Our target is a bacterial HNH endonuclease, or possibly one domain of it: MPRISKRLRKRIAETSHFCCEYCQTAQETSGAQMHIEHIIPLSRGGRSTENNLCYSCAWCNSFKWAKTHGIDPESGKQTPLFHPRKQKWREHFRWSDNGTIIVGLTGVGRATVVTLQLNNEYIVPARRHWVEAGWHPPTLPKEK

Our starting design is an 85-residue minibinder: MKMKKYSQKELAELLQSYLDALLASGSDVRIPLDLGDRTVPVPGSVFYFMAANFVTEKASQGMTVEEAEEEQLKYFKAKLKRKLQ

The predicted pose of the binder on its target:
Amino acid sequence: MPRISKRLRKRIAETSHFCCEYCQTAQETSGAQMHIEHIIPLSRGGRSTENNLCYSCAWCNSFKWAKTHGIDPESGKQTPLFHPRKQKWREHFRWSDNGTIIVGLTGVGRATVVTLQLNNEYIVPARRHWVEAGWHPPTLPKEK
Amino acid sequence: MKMKKYSQKELAELLQSYLDALLASGSDVRIPLDLGDRTVPVPGSVFYFMAANFVTEKASQGMTVEEAEEEQLKYFKAKLKRKLQ
Repeated sequence: MPRISKRLRKRIAETSHFCCEYCQTAQETSGAQMHIEHIIPLSRGGRSTENNLCYSCAWCNSFKWAKTHGIDPESGKQTPLFHPRKQKWREHFRWSDNGTIIVGLTGVGRATVVTLQLNNEYIVPARRHWVEAGWHPPTLPKEK
Repeated sequence: MKMKKYSQKELAELLQSYLDALLASGSDVRIPLDLGDRTVPVPGSVFYFMAANFVTEKASQGMTVEEAEEEQLKYFKAKLKRKLQ
């Protein structure tokens, strides 16, 4: 299994601004160890190249696991999950409820919110207090 | 060097204990953290969410829970000092 070099890991983390590329949880705010995740898993033919790697928190890594698709709850259709290297977060998601809730704007966004459980009962209370402390949501470049 | 291998069941129980504490804290529970020059009340949801992520991950990698909790506390205190300045 090819190793991901330290230089590539560092570049991915820096490019993400040390925030999960699915839920935007900042490493510094959450204290979580972050993962370099295969967007398309190796088991489905994904490669360990920058265009298939992203920075994710432990929650998103675990809920996504080897999935590439989920059900869009609005249409009922199997829909591809958000792809951090090919898609822009702001085109598929927005923050609501004073920065505590992620809303999916597209079928991809909605399927991703449900499948990765981006608004689980544990993260939402933490977000509320992070917002009150001025730590969340992160300020990210417009192209994200 | 002390390495600990926790079972999947033990790690799940550890994670659940932090998550139970998180939910039990609601909006009212505060954890007093001593920063040296002052004590800061931290919401339980923030503290236990961070512990759930940090401690269970480190334990899954072979660190004892005690060592992982010490590391998480050091990290959190350093972060608070920086944010409050």

The site brings together several parts of the target. One stretch runs from Q27 to Q33, passing from a helix into a loop. Another, mostly helical, runs from E121 to W130, and W59 and W135 complete a surface rich in aromatic rings. The binder meets it with three helices and a strand. Every structure here comes from a model, and every effect on binding is predicted from those structures rather than measured.

We begin in the binder's second helix with F49Y, which comes out level with the starting design in the prediction. F49 nestles among the target's S30, W59, Y122, I123, A126 and W130, and tyrosine keeps all of these except S30. The ring seems to do the work, with no evident benefit from the hydroxyl, so we keep phenylalanine.

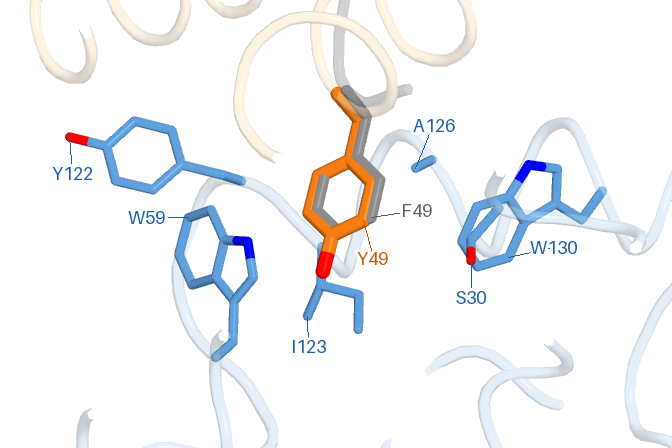
F49Y is shown with the old side chain in gray, the new one in orange, and target residues S30, W59, Y122, I123, A126 and W130 in blue. Only one of the repeated predictions is pictured each time, with dashes for its possible hydrogen bonds; some don't hold up in repeat predictions, and the text doesn't count them.

Next door, M50G comes out far behind. The methionine lies against the target's S30 and G31, and with glycine the model cannot place the binder with confidence. Glycine removes the side chain and tends to loosen a helix, and either effect could contribute.

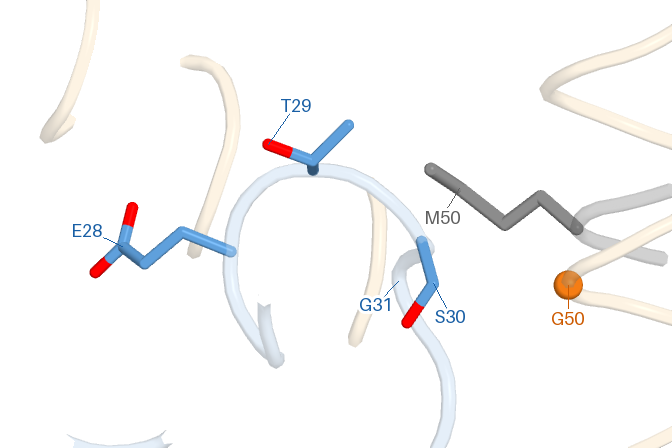
M50G is shown beside target residues E28, T29, S30 and G31.

In the third helix, R82K makes no real difference to the prediction. The arginine forms a salt bridge with the target's E28, whereas lysine, though also positive, finds no lasting partner. That particular bridge appears dispensable, but nothing is gained, and R82 stays.

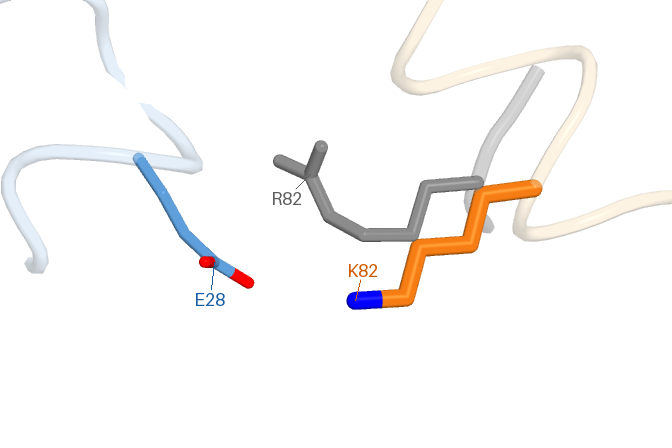
R82K is shown with the target's E28.

Back in the second helix, Q61V comes out about even. Neither glutamine nor valine holds a steady contact with the target, which fits a position outside the working interface. The replacement is not carried forward.

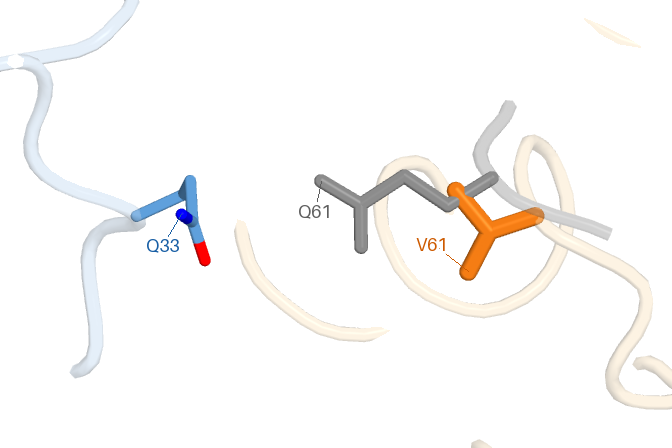
Q61V is shown with the target's Q33.

At the same position, Q61Y falls behind in the prediction. The glutamine has no regular contact to lose, yet with tyrosine the binder's placement becomes uncertain. A large ring may be harder to accommodate than valine, but the contacts do not explain the result.

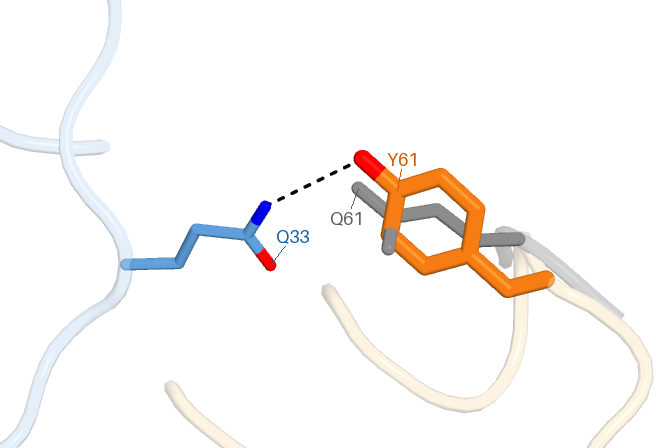
Q61Y appears alongside target residue Q33.

The design with N53R, also in the second helix, lands far behind. The asparagine touches the target's A32 and W59 and hydrogen-bonds to the tryptophan, while arginine yields no reliable complex. A long, charged side chain probably cannot fit where a short amide sits so close to the target.

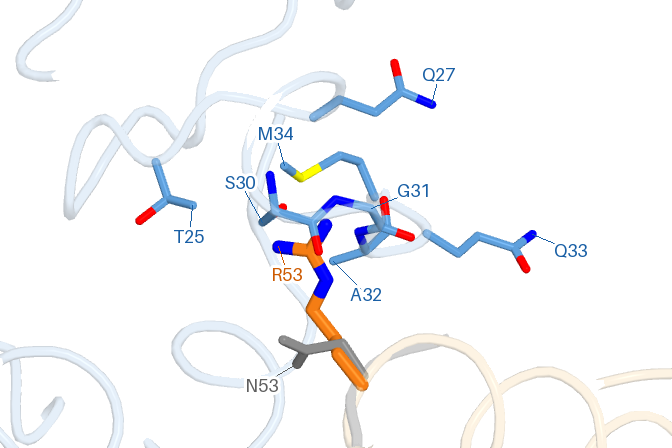
N53R is laid onto the earlier design's pose, near target residues including S30, G31, A32 and Q33.

Returning to binder position 49, F49I comes out far behind in the prediction. Where phenylalanine reaches into the cluster around the target's W59, Y122 and W130, isoleucine leaves the binder without a settled position. Since tyrosine is tolerated, we can infer that being hydrophobic is not enough, and that this pocket prefers the reach and flat face of a ring.

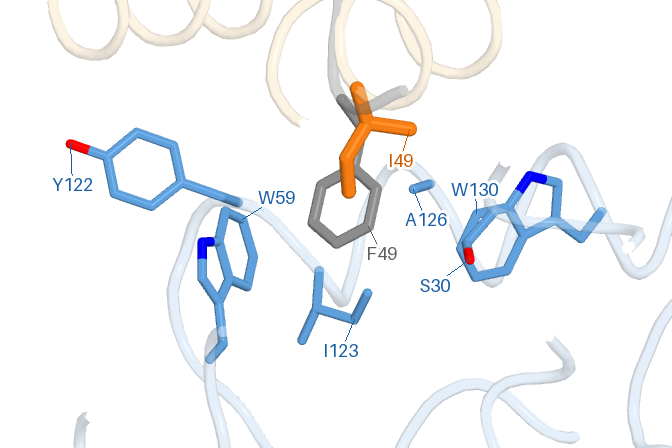
F49I is shown among target residues S30, W59, Y122, I123, A126 and W130.

In the first helix, L19F puts the design behind. The leucine rests against the target's W59 and Y122, and with phenylalanine the model is unsure how the partners meet. Aromatic neighbors do not guarantee room for another ring, and leucine may simply match the space better.

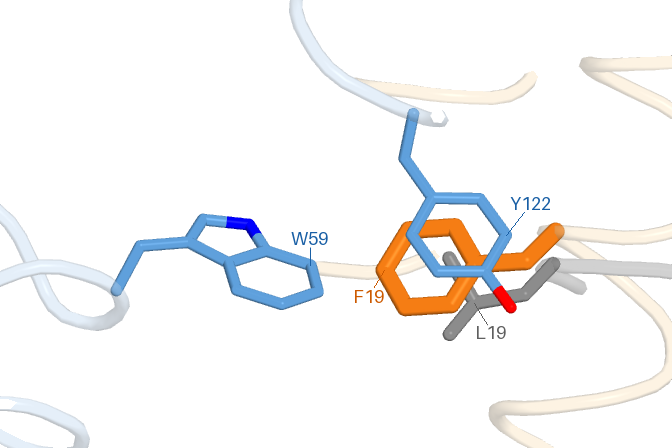
L19F is shown with the target's W59 and Y122.

Moving to the binder's second strand, P43T finishes far behind. The proline sits against the target's H129, and threonine gives no trustworthy arrangement. Proline offers a compact nonpolar surface and restrains the backbone, and either might matter just ahead of the second helix.

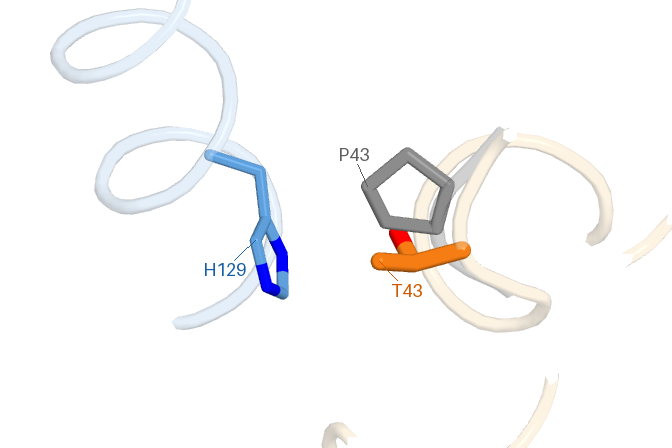
P43T is overlaid on the earlier design's pose, beside the target's H129.

With P43E, the prediction again puts the design far behind. In place of proline's contact with the target's H129, we have a complex the model cannot resolve. A small polar residue and a longer charged one fare alike, which suggests that the cost lies in losing proline itself.

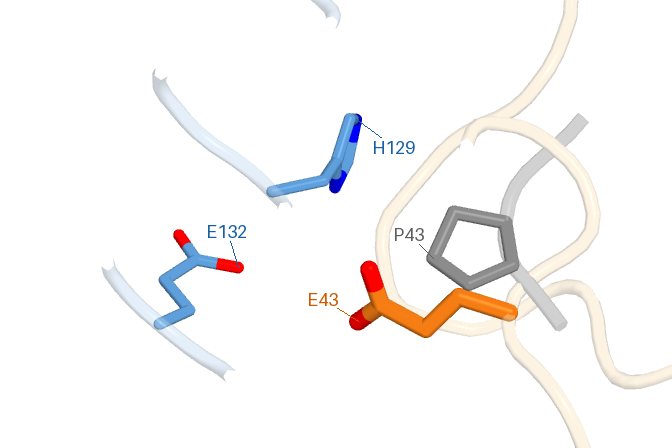
P43E is shown with target residues H129 and E132.

Now a pair in the third helix, K79E/K83W, comes out far behind. Both lysines lie along the target's W135, and K79 also touches its E28, but the new design has no dependable docking. Glutamate could repel E28, or tryptophan could crowd W135. Because the replacements arrive together, we cannot assign the loss to either.

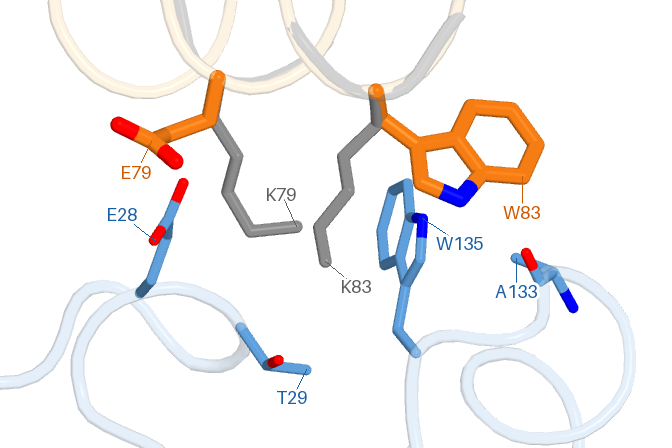
K79E/K83W is laid onto the earlier design's pose, with target residues E28, T29, A133 and W135.

In the second helix, E57N comes out far ahead of the starting design in the prediction. Glutamate only leans against the target's Q33, whereas asparagine keeps that contact and adds a hydrogen bond. Elsewhere, the binder's L22 now reaches the target's P125. A shorter, uncharged side chain may let the binder settle more comfortably against this loop. This becomes the best design so far, and we carry N57 forward.

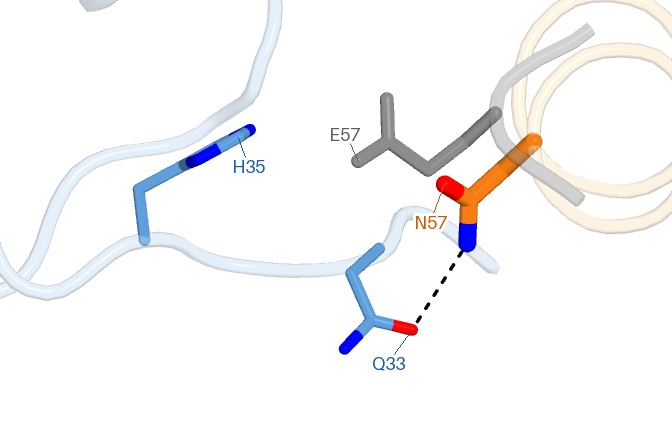
E57N is shown near the target's Q33 and H35.

On that background, R30N in the binder's first strand comes out behind. The arginine only grazes the target's H129, and asparagine makes no sustained contact. Farther away, the binder's L22 loses the target's P125, and the binder's N53 loses a hydrogen bond to the backbone of the target's S30. The effect may therefore be indirect, through a shift in how the binder sits. We keep the arginine.

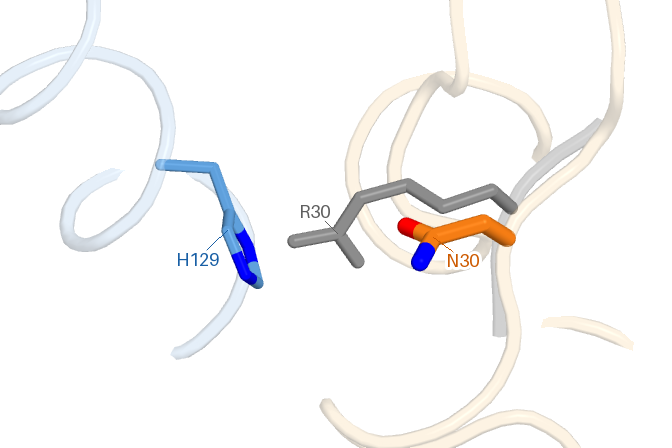
The binder's R30N is shown with the target's H129.

L19G, in the first helix, drops far behind the best design so far. Glycine has no side chain to cover the target's W59 and Y122 as leucine does, and no convincing complex emerges. Taken with L19F, this suggests a need for a medium-sized hydrophobic residue, although glycine may also weaken the helix.

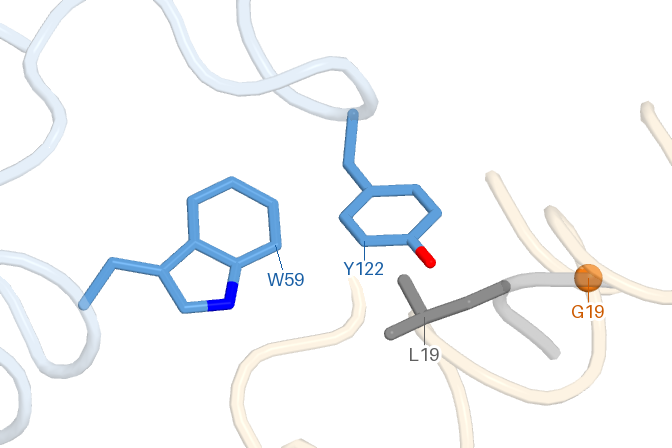
L19G appears beside target residues W59 and Y122.

Near the start of the second helix, S45P moves ahead in the prediction. Serine touches the target's P125 and hydrogen-bonds both to its backbone and to the target's H129. Proline gives up those bonds and fits against both residues, while the binder's N53 gains contact with the target's G31. Close nonpolar contact may be worth more here than the hydrogen bonds, and proline is often at home in a helix's first turn. P45 joins N57 in the best design so far.

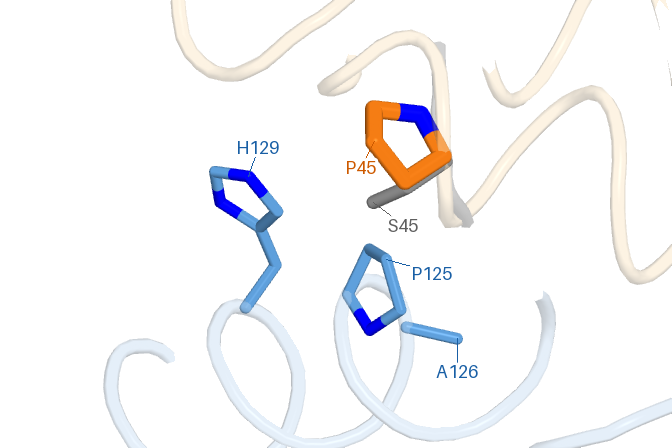
S45P is shown with target residues P125, A126 and H129.

The next design adds S27D/K79L, and it comes out ahead. In a binder loop, S27 only brushes the target's H129, but aspartate lies against the target's R128 and H129, making a salt bridge to the first and a hydrogen bond to the second. In the third helix, leucine preserves lysine's contacts with the target's E28 and W135, and the binder's K83 gains a salt bridge to E28. Better charge pairing and a more hydrophobic neighbor for W135 are both plausible reasons, and neither replacement is tested alone. We carry both forward.

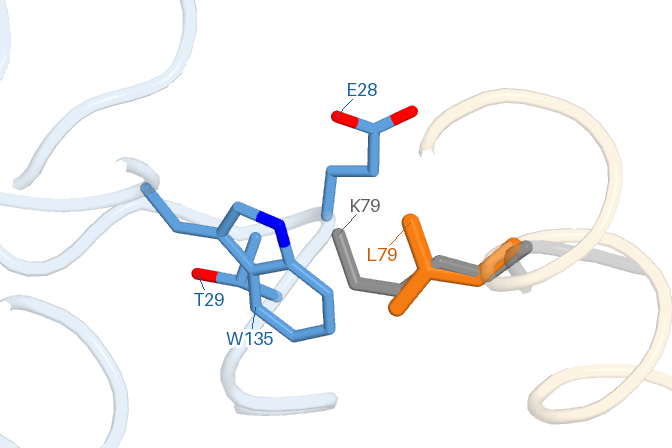
K79L is shown with target residues E28, T29 and W135.

In the second helix, N57S comes out level with the best design so far. In that design, asparagine touches the target's Q33 but no longer shows a hydrogen bond to it. Serine makes one, and the binder's M50 picks up contact with the target's G31. Either small, neutral, polar residue seems to serve, so size and charge may count for more than the bond itself. N57 stays.

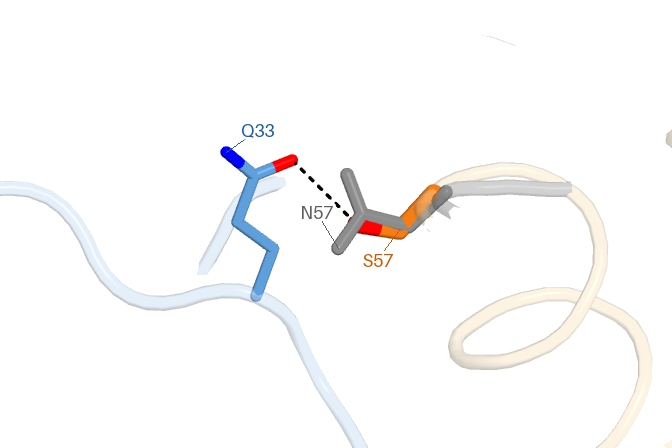
N57S is shown beside the target's Q33.

The best design overall carries S27D/S45P/E57N/K79L. It comes out far ahead of the start in the prediction, and its interface is modelled with confidence.

Here is its sequence: MKMKKYSQKELAELLQSYLDALLASGDDVRIPLDLGDRTVPVPGPVFYFMAANFVTNKASQGMTVEEAEEEQLKYFKALLKRKLQ

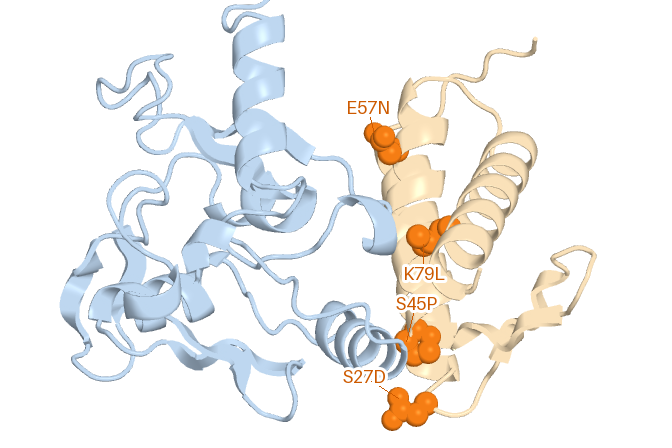
The whole final complex is shown with the target in pale blue, the binder in pale orange, and the side chains of S27D/S45P/E57N/K79L as orange spheres.

So what does this target want from a binder? At the center, the predictions favor an aromatic ring at binder position 49, either phenylalanine or tyrosine, among the target's W59, Y122 and W130. Around it, they favor leucine at 19, methionine at 50 and a compact asparagine at 53. Facing the target's P125 and H129, they favor prolines at binder positions 43 and 45, and opposite its Q33, a short, neutral, polar residue at 57. Aspartate at binder position 27 and leucine at 79 are favored as a pair, next to the target's R128 and W135 respectively.

The predictions tolerate valine at binder position 61 and lysine at 82. They argue against glycine at 19 or 50, isoleucine at 49, and bulkier residues such as phenylalanine at 19, arginine at 53 or tyrosine at 61. They also disfavor glutamate at 57, giving up the binder's P43, and the K79E/K83W pair. Even the binder's R30, at the very edge of the interface, is predicted to serve better than asparagine, so a sparse contact is no assurance that a position is free to change.